# Fitting a nanobody to an antitoxin's helices and loops

How can one binder cover oily side chains while satisfying the polar groups beside them? Burying nonpolar surface is favorable, but a polar group stripped of water needs a new hydrogen-bond partner. The target here, an antitoxin Xre/MbcA/ParS-like toxin-binding domain-containing protein from Cyanobacteriota, poses this problem with a site where helices bearing leucine, valine, methionine and aromatic rings adjoin polar, charged loops. The binder is a nanobody (VHH) of 113 residues, with three binding loops called CDR1, CDR2 and CDR3.

Target sequence: MVLLKAVRRAGEELGLKPQEIDQAIGKRARYSSSERLPKGNNRNFVRQMKVQIQSSMDPHTQQMMIASVLRLHRSLSALVGGDITLMRHWMATANRHTGGVPREQLQDPGQLVKLVQYLDAMRGRP

Starting nanobody: QVQLQESGGGLVQPGGSLRLSCAASGTTISYIFLGWYRQAPGKERELVASIFRGSGPHYAESVEGRFTISRDNVKNTLYLQMNSLKPEDTAMYYCRDTVFGSWGQGTQVTVSS

Structure prediction before any mutation:
């Protein structure tokens, strides 16, 4: 699909690994590694892990995430004059105005929207 | 069109220091995305240091701990303090304000005995 290829390319220019892009747009399981208690035998543990790994993103949210990543890429690119190195530095650097590291914030739909709004507001200022 | 002018380059011995300056003529530096780049002979231009609105400075791994980017809003000037200079730092140094898209003419830094 054309949008999927475009968003993966945008993610690469933003400095995301392929698995990070796919996770953000619901093409990779979003298992949290913070919950750990090995109970019972290994077969039961593996089954519980599979259930947690198989959570899927609803198609509407997926389209919203794809569109938001593409918008973030466009807005950031405009601000840095197309300099991919600056885009990657911005994505990787803690920003007190966005409240975190943009590369990490991108994974959460609410925080991704805030990143887009922040960049769009900066584009509206001389 | 913003014109950026770099200065402060020169010839220095290994271990020495230089302070580069970047000033804009005809307008104020935007203070949104500012950076220092360098280009050694036969090499591609590379980002050395940057400072973003809302973020602390960022440095290339090869210069971290030795170079410091800063700005003086009163003087409308971007600086690059370069300490513990090495022959590998020899290059033409450029400043850039990405909002205006301009490059300066550069200032040569040569580190040799």
């Amino acid at each position: 699909m054309v949008l999927l290829k475009a968003v993966r390319r945008a993610g690469e220019e933003l400095g995301l690994k392929p698995q990070e892009i796919d996770q953000a747009i619901g093409k990779r399981a979003r298992y949290s590694s913070s919950e750990r208690l090995p109970k019972g035998n290994n077969r039961n543990f593996v089954r519980q892990m599979k259930v947690q790994i198989q959570s899927s993103m609803d198609p509407h949210t997926q389209q919203m995430m794809i569109a938001s990543v593409l918008r973030l890429h466009r807005s950031l690119s405009a601000l840095v004059g197309g300099d991919i190195t600056l885009m990657r530095h911005w994505m990787a650097t803690a920003n007190r105005h966005t409240g975190g590291v943009p590369r990490e914030q991108l994974q959460d739909p609410g925080q991704l929207v805030k990143l887009v709004q922040y960049l769009d507001a900066m584009r509206g200022r001389p | 069109q913003v014109q950026l002018q770099e200065s402060g380059g020169g010839l220095v011995q290994p271990g020495g220091s230089l302070r580069l300056s970047c000033a804009a003529s005809g307008t104020t530096i935007s203070y949104i995305f500012l950076g220092w780049y360098r280009q050694a002979p036969g090499k591609e231009r590379e980002l050395v240091a940057s400072i973003f609105r809302g973020s602390g400075p960022h440095y290339a791994e090869s210069v971290e701990g030795r170079f410091t980017i800063s700005r003086d809003n009163v003087k409308n000037t971007l600086y690059l303090q370069m300490n513990s200079l090495k022959p590998e730092d020899t290059a033409m140094y450029y400043c850039r304000d990405t909002v205006f898209g301009s490059w300066g003419q550069g200032t040569q830094v040569t580190v040799s005995s």

All structures and changes in binding described here come from computation, not from measurement. Residues are numbered sequentially along each chain, without an antibody numbering scheme. Each step makes one or more swaps in the current lead, the best nanobody so far.

## The three binding loops

The starting nanobody has no reliable placement on the target, so its contacts cannot be assigned.

Step 1 makes the CDR3 swap T98N. In this model, it appears to leave the binder worse at binding the target, and it is dropped. The variant's placement is also uncertain, so no contact explains the loss.

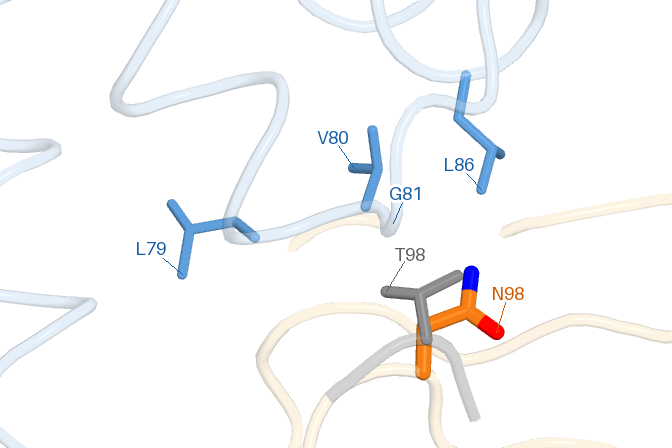
T98N with target L79, V80, G81 and L86, showing the old side chain in gray, the new one in orange and target residues in blue. The close-ups each come from a single predicted structure, whose polar contacts are dashed; some don't hold up in repeat predictions, and the text doesn't count them.

Step 2 tries P57T in CDR2. With this swap, the binder is predicted to grip the target worse, so proline stays. Contacts remain unknown, but proline restricts backbone motion, and threonine may loosen the loop.

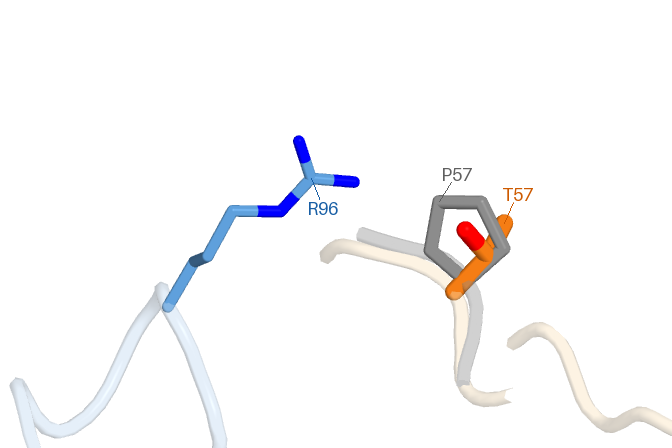
P57T with target R96, the old binder laid onto the new pose.

Step 3 replaces a CDR1 ring with a branched side chain, F33L. For this variant, the interface is computed to bind worse, and the swap is discarded. Without a dependable placement, the cause is unclear.

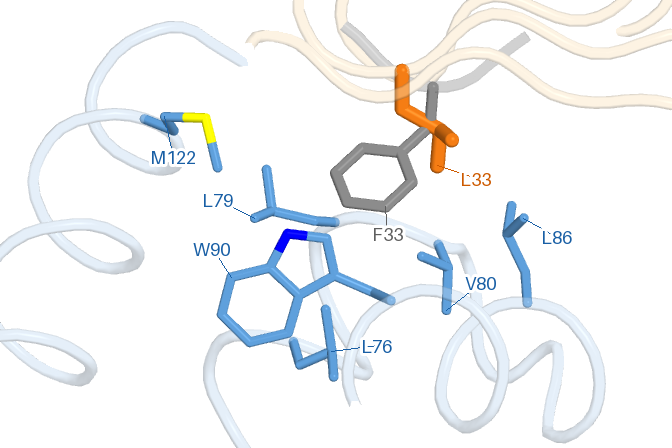
F33L with target L76, L79, V80, L86, W90 and M122.

Step 4 adds a small polar side chain to CDR2 through G56S. In this model, the swap appears to leave binding no better or worse. The placement is still unresolved, and the starting nanobody remains the current lead.

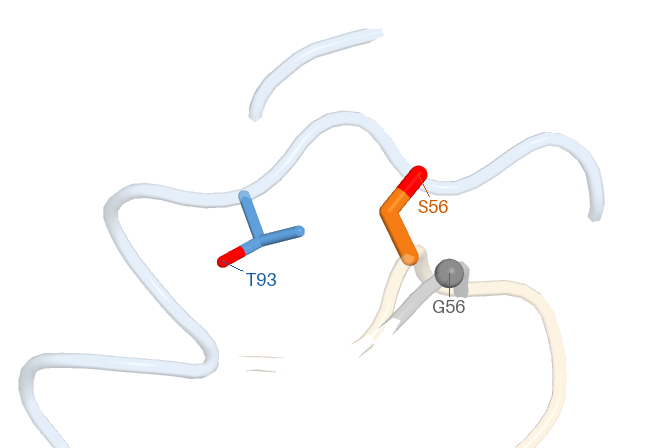
G56S with target T93.

Step 5 pairs F33V in CDR1 with R53P in CDR2, replacing two large residues whose partners are unknown. With both swaps, the binder is predicted to grip better, and it becomes the current lead.

A credible complex now emerges. Binder V33 grazes target L79, V80 and M122, while binder P53 rests against target M122 and hydrogen-bonds through its backbone to target Y118. Proline may steady CDR2 and suit methionine better than charged arginine does, and valine may fit where phenylalanine and leucine are too large. Neither swap is tested alone, so the credit belongs to the pair.

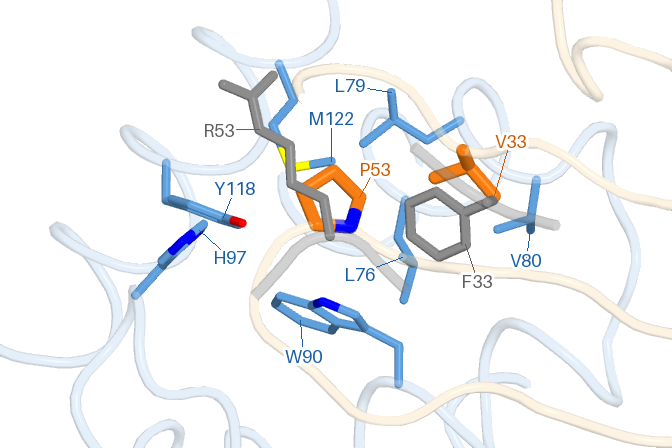
F33V and R53P with target residues including L79, V80, Y118 and M122.

## CDR1 and the aromatic ring of CDR2

Step 6 makes T28I at a CDR1 position with no lasting target contact. For this variant, the interface is expected to bind about the same, and the current lead stands. Isoleucine finds no steady partner either, which probably explains the indifference.

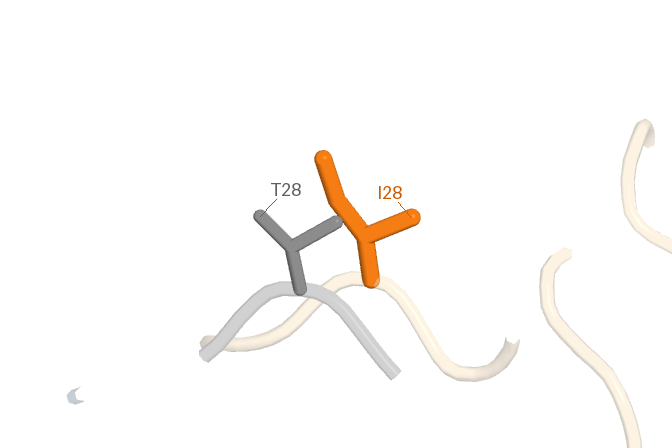
T28I, with no target residue near enough to draw.

Step 7 tries Y31I, replacing a CDR1 tyrosine that lies against target R125. In this model, the swap appears to weaken binding, so tyrosine stays. Isoleucine still touches that arginine, but binder S50 loses its contact with target L86. A flat ring plausibly suits arginine's planar, charged end better than a branched hydrocarbon does.

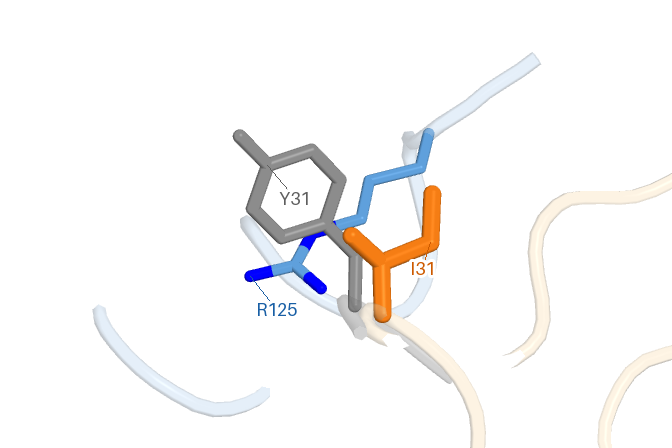
Y31I with target R125.

Step 8 combines G26S, F52L and S55G. In CDR1, binder G26 brushes target P126. In CDR2, binder F52 nestles among target V80, L86, H89 and W90, and binder S55 touches target N95. With these swaps, the binder is predicted to grip far worse, and none is kept. The variant no longer has a reliable placement. Losing the well-surrounded ring is a plausible cause, although the three effects cannot be separated.

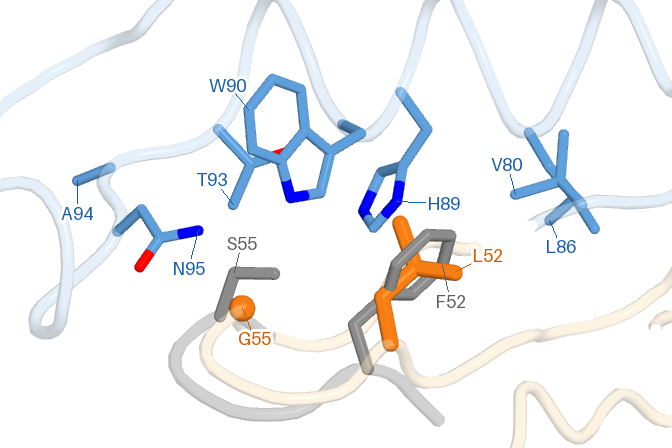
F52L and S55G with target residues including V80, L86, H89, W90 and N95.

Step 9 changes that same phenylalanine alone, with F52P. For this variant, the interface is computed to bind far worse, and the current lead is unchanged. The placement again becomes uncertain. Proline may distort the backbone, but both replacements at position 52 remove the ring, suggesting that this patch favors a broad aromatic surface.

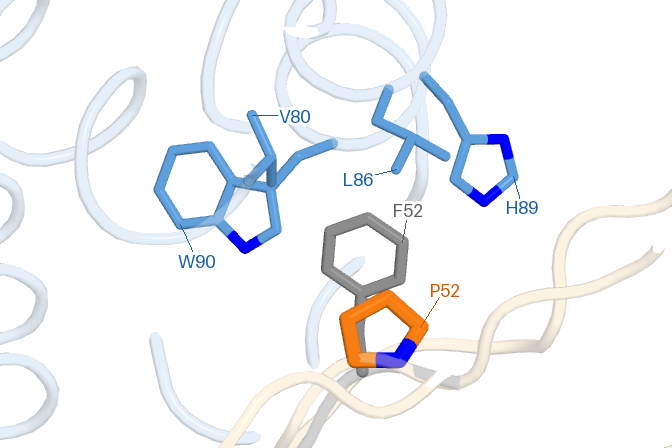
F52P with target V80, L86, H89 and W90, the variant laid onto the earlier design's pose.

## The helical face

Step 10 returns to T98N. In the current lead, binder T98 touches target V80 and hydrogen-bonds to the backbone of target L79. In this model, the swap appears to leave the binder better at binding, and it is carried forward.

Asparagine keeps the contact with target V80 but lacks threonine's hydrogen bond, so these contacts do not explain the gain. The same swap is unfavorable in step 1, before F33V and R53P. Its value probably depends on how the rest of the nanobody sits.

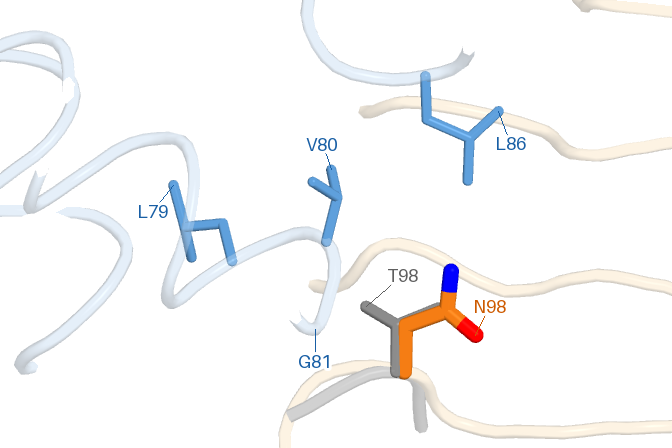
T98N with target L79, V80, G81 and L86.

Step 11 makes H58Y in CDR2, where the histidine leans on target L86 and H89. With this swap, the binder is predicted to grip better, and it becomes the current lead. Tyrosine retains both contacts and also reaches target T85, so its larger ring probably covers more of the helix. In this design, binder N98 also hydrogen-bonds to the backbone of target V80.

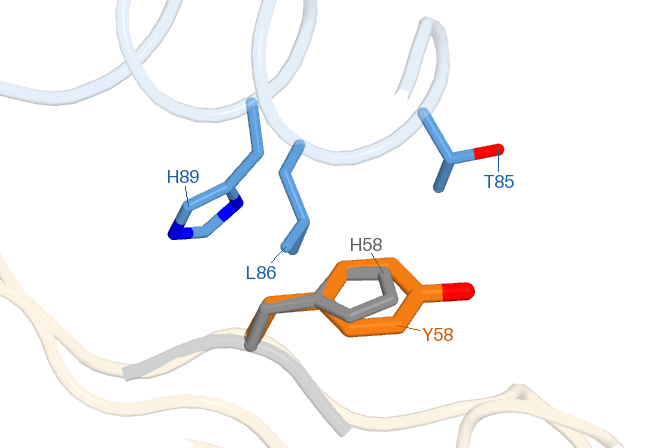
H58Y with target T85, L86 and H89.

## The CDR2 backbone and neighboring loops

Step 12 revisits P57T, now with the proline's backbone hydrogen-bonded to target H89. For this variant, the interface is computed to bind far worse, and proline is retained.

Threonine preserves the local bond, but other contacts shift. Binder Y37 gains a hydrogen bond to target D83, and binder L47 meets target T85. Meanwhile, binder Y31 leaves target R125, and the backbones of binder P53 and G54 lose their bonds to target Y118 and R96, respectively. As step 2 suggests, proline may hold a loop shape on which other contacts depend.

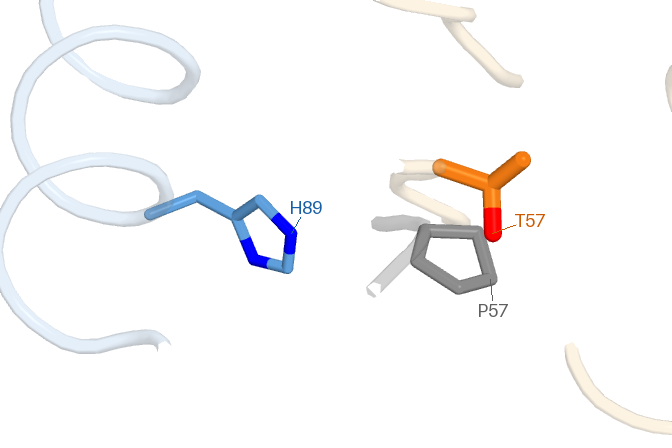
P57T with target H89.

Step 13 combines I29V, P57T and V99A. Binder I29 in CDR1 has no steady partner, P57 bonds to target H89, and binder V99 in CDR3 touches target L79. In this model, the swaps appear to leave binding far worse, and they are set aside.

The new residues keep the same local contacts, but hydrogen bonds disappear from binder P53, G56 and N98 to target Y118, H89 and V80, respectively. P57T is the likeliest cause, given its effect alone.

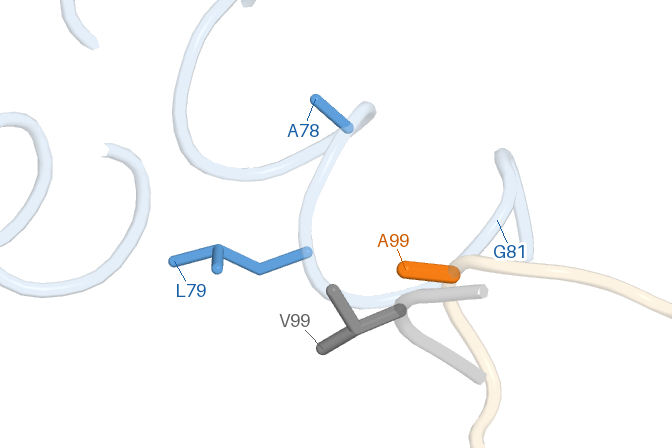
V99A with target A78, L79 and G81.

Step 14 applies just P57T and V99A, at the positions facing target H89 and L79. With this pair, the binder is predicted to grip far worse, so the current lead stands. Threonine keeps its backbone bond, and alanine both touches target L79 and adds a backbone-to-backbone hydrogen bond with it. However, binder G56 loses its bond to target H89. The cost of removing proline probably masks whatever alanine contributes.

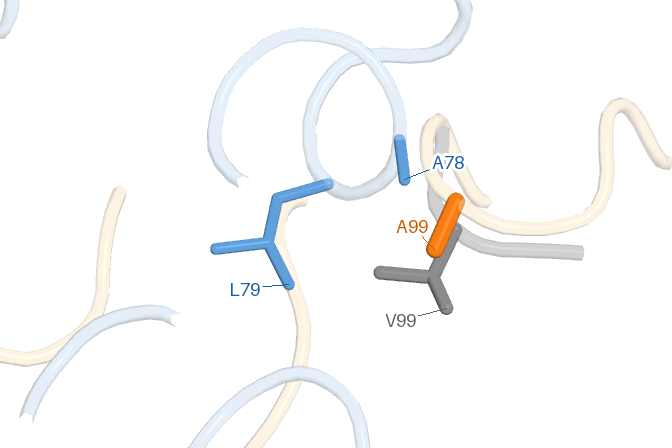
V99A with target A78 and L79.

Step 15 makes Y31F, G54R and Y58G. Binder Y31 touches target R125, binder G54 shares a backbone hydrogen bond with target R96, and binder Y58 covers target T85, L86 and H89. For this variant, the interface is expected to bind far worse, and no swap is kept.

The complex is too uncertain to assign new contacts. Y58G removes a packing ring, while G54R could bring bulk and positive charge close to target R96. Either might be costly, but none of the three swaps is isolated.

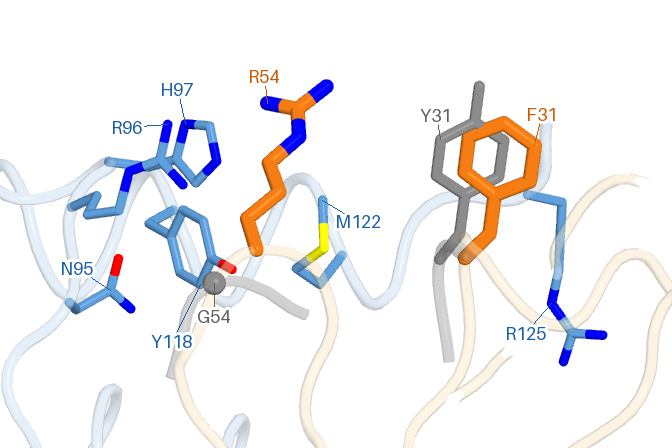
G54R and Y31F with target N95, R96, H97, Y118, M122 and R125.

Step 16 tries G56N, where glycine's backbone bonds to target H89. In this model, the swap appears to leave binding essentially unchanged, and it is not adopted. Asparagine preserves that bond, although binder N98 loses its bond to target V80. A contact made through the backbone may tolerate different side chains, consistent with the neutral result for G56S.

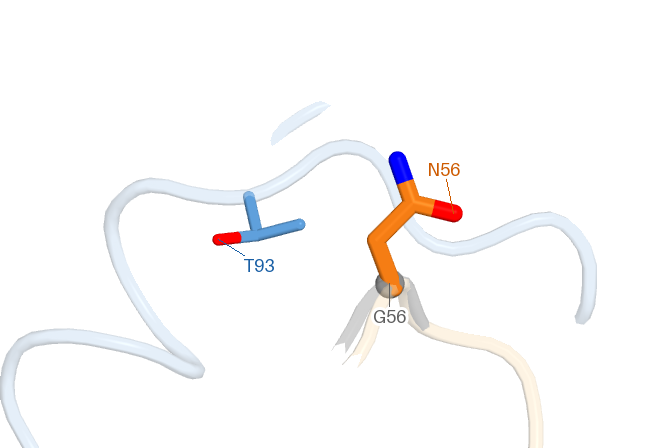
G56N with target T93.

Step 17 pairs Y31R with P57T, changing residues that meet target R125 and H89, respectively. With these swaps, the binder is predicted to grip far worse, and both are dropped.

Binder R31 hydrogen-bonds to the backbone of target P126 but sits near the like charge of target R125. Threonine keeps its backbone bond, and the framework gains and CDR2 losses of step 12 recur. In addition, binder V33 settles against target L79, while binder F52 parts from target H89. Repulsion may add to the damage, although P57T alone could account for a large loss.

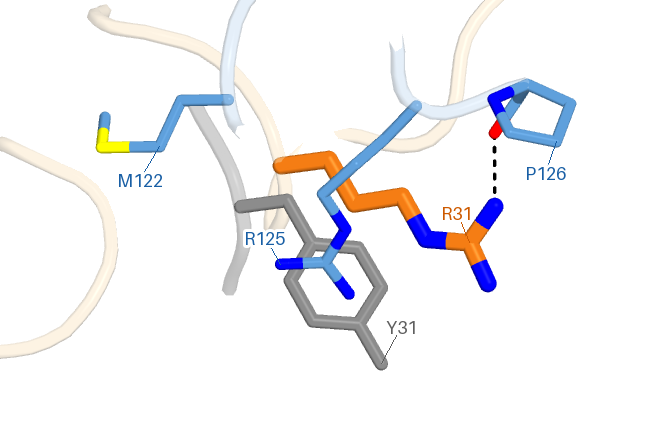
Y31R with target M122, R125 and P126.

Step 18 combines I32R, G56N and V99A. Binder I32 in CDR1 has no persistent contact, binder G56 bonds to target H89, and binder V99 touches target L79. For this variant, the interface is computed to bind better, and all three swaps enter the current lead.

Binder R32 only skims target M122 and R125, while asparagine and alanine preserve their predecessors' contacts. These small changes do not explain the gain. G56N is neutral alone, which points toward the other swaps or their combination, but no single swap can be credited.

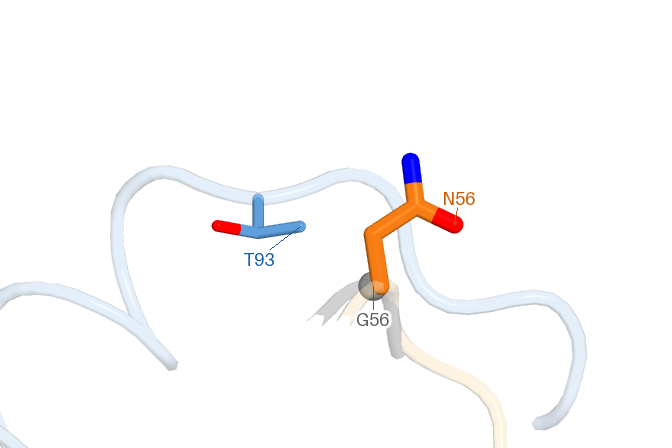
G56N with target T93.

## The assembled interface

The best design overall is that of step 18, carrying I32R, F33V, R53P, G56N, H58Y, T98N and V99A. It is predicted to bind far better than the starting nanobody, and its interface is modelled with confidence.

Final sequence: QVQLQESGGGLVQPGGSLRLSCAASGTTISYRVLGWYRQAPGKERELVASIFPGSNPYYAESVEGRFTISRDNVKNTLYLQMNSLKPEDTAMYYCRDNAFGSWGQGTQVTVSS

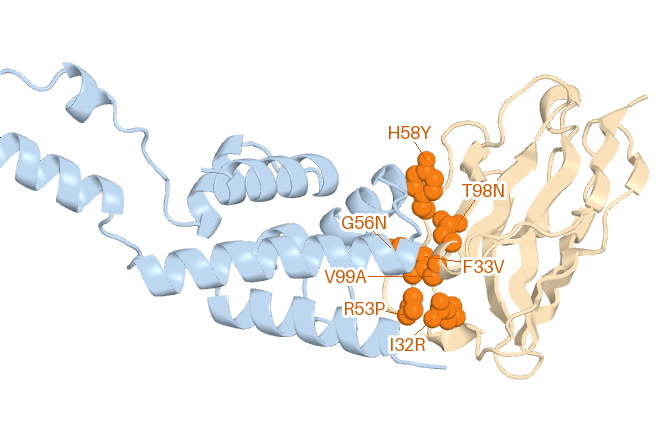
The whole final complex, with the target in pale blue, the binder in pale orange and side chains that differ from the start as orange spheres.

The predictions favor an interface centered on CDR2, with aromatic rings against the target's helical surface. Binder F52 meets target L86, H89 and W90, and binder Y58 covers target T85, L86 and H89. The loop's backbone supplies polar partners: binder P53 bonds to target Y118, binder G54 to target R96, and binder N56 and P57 to target H89. The two prolines probably hold this arrangement, while position 56 accepts glycine or a small polar residue. Binder S55 adds a hydrogen bond to target N95.

Around that center, the favored design places the ring of binder Y31 against target R125, compact binder V33 and A99 against target V80 and L79, respectively, and binder N98 in a hydrogen bond with the backbone of target V80. Binder L47 and S50 touch target L86, and binder Y37 bonds to target D83, although these three positions are never varied.

The predictions argue most directly against threonine at binder position 57, proline at 52 and isoleucine at 31. Combined swaps also suggest, less firmly, avoiding glycine at 58 and arginine at 31 or 54, beside the target's own arginines. Above all, they favor keeping the aromatic rings and the CDR2 shape that presents its backbone to the target's polar groups.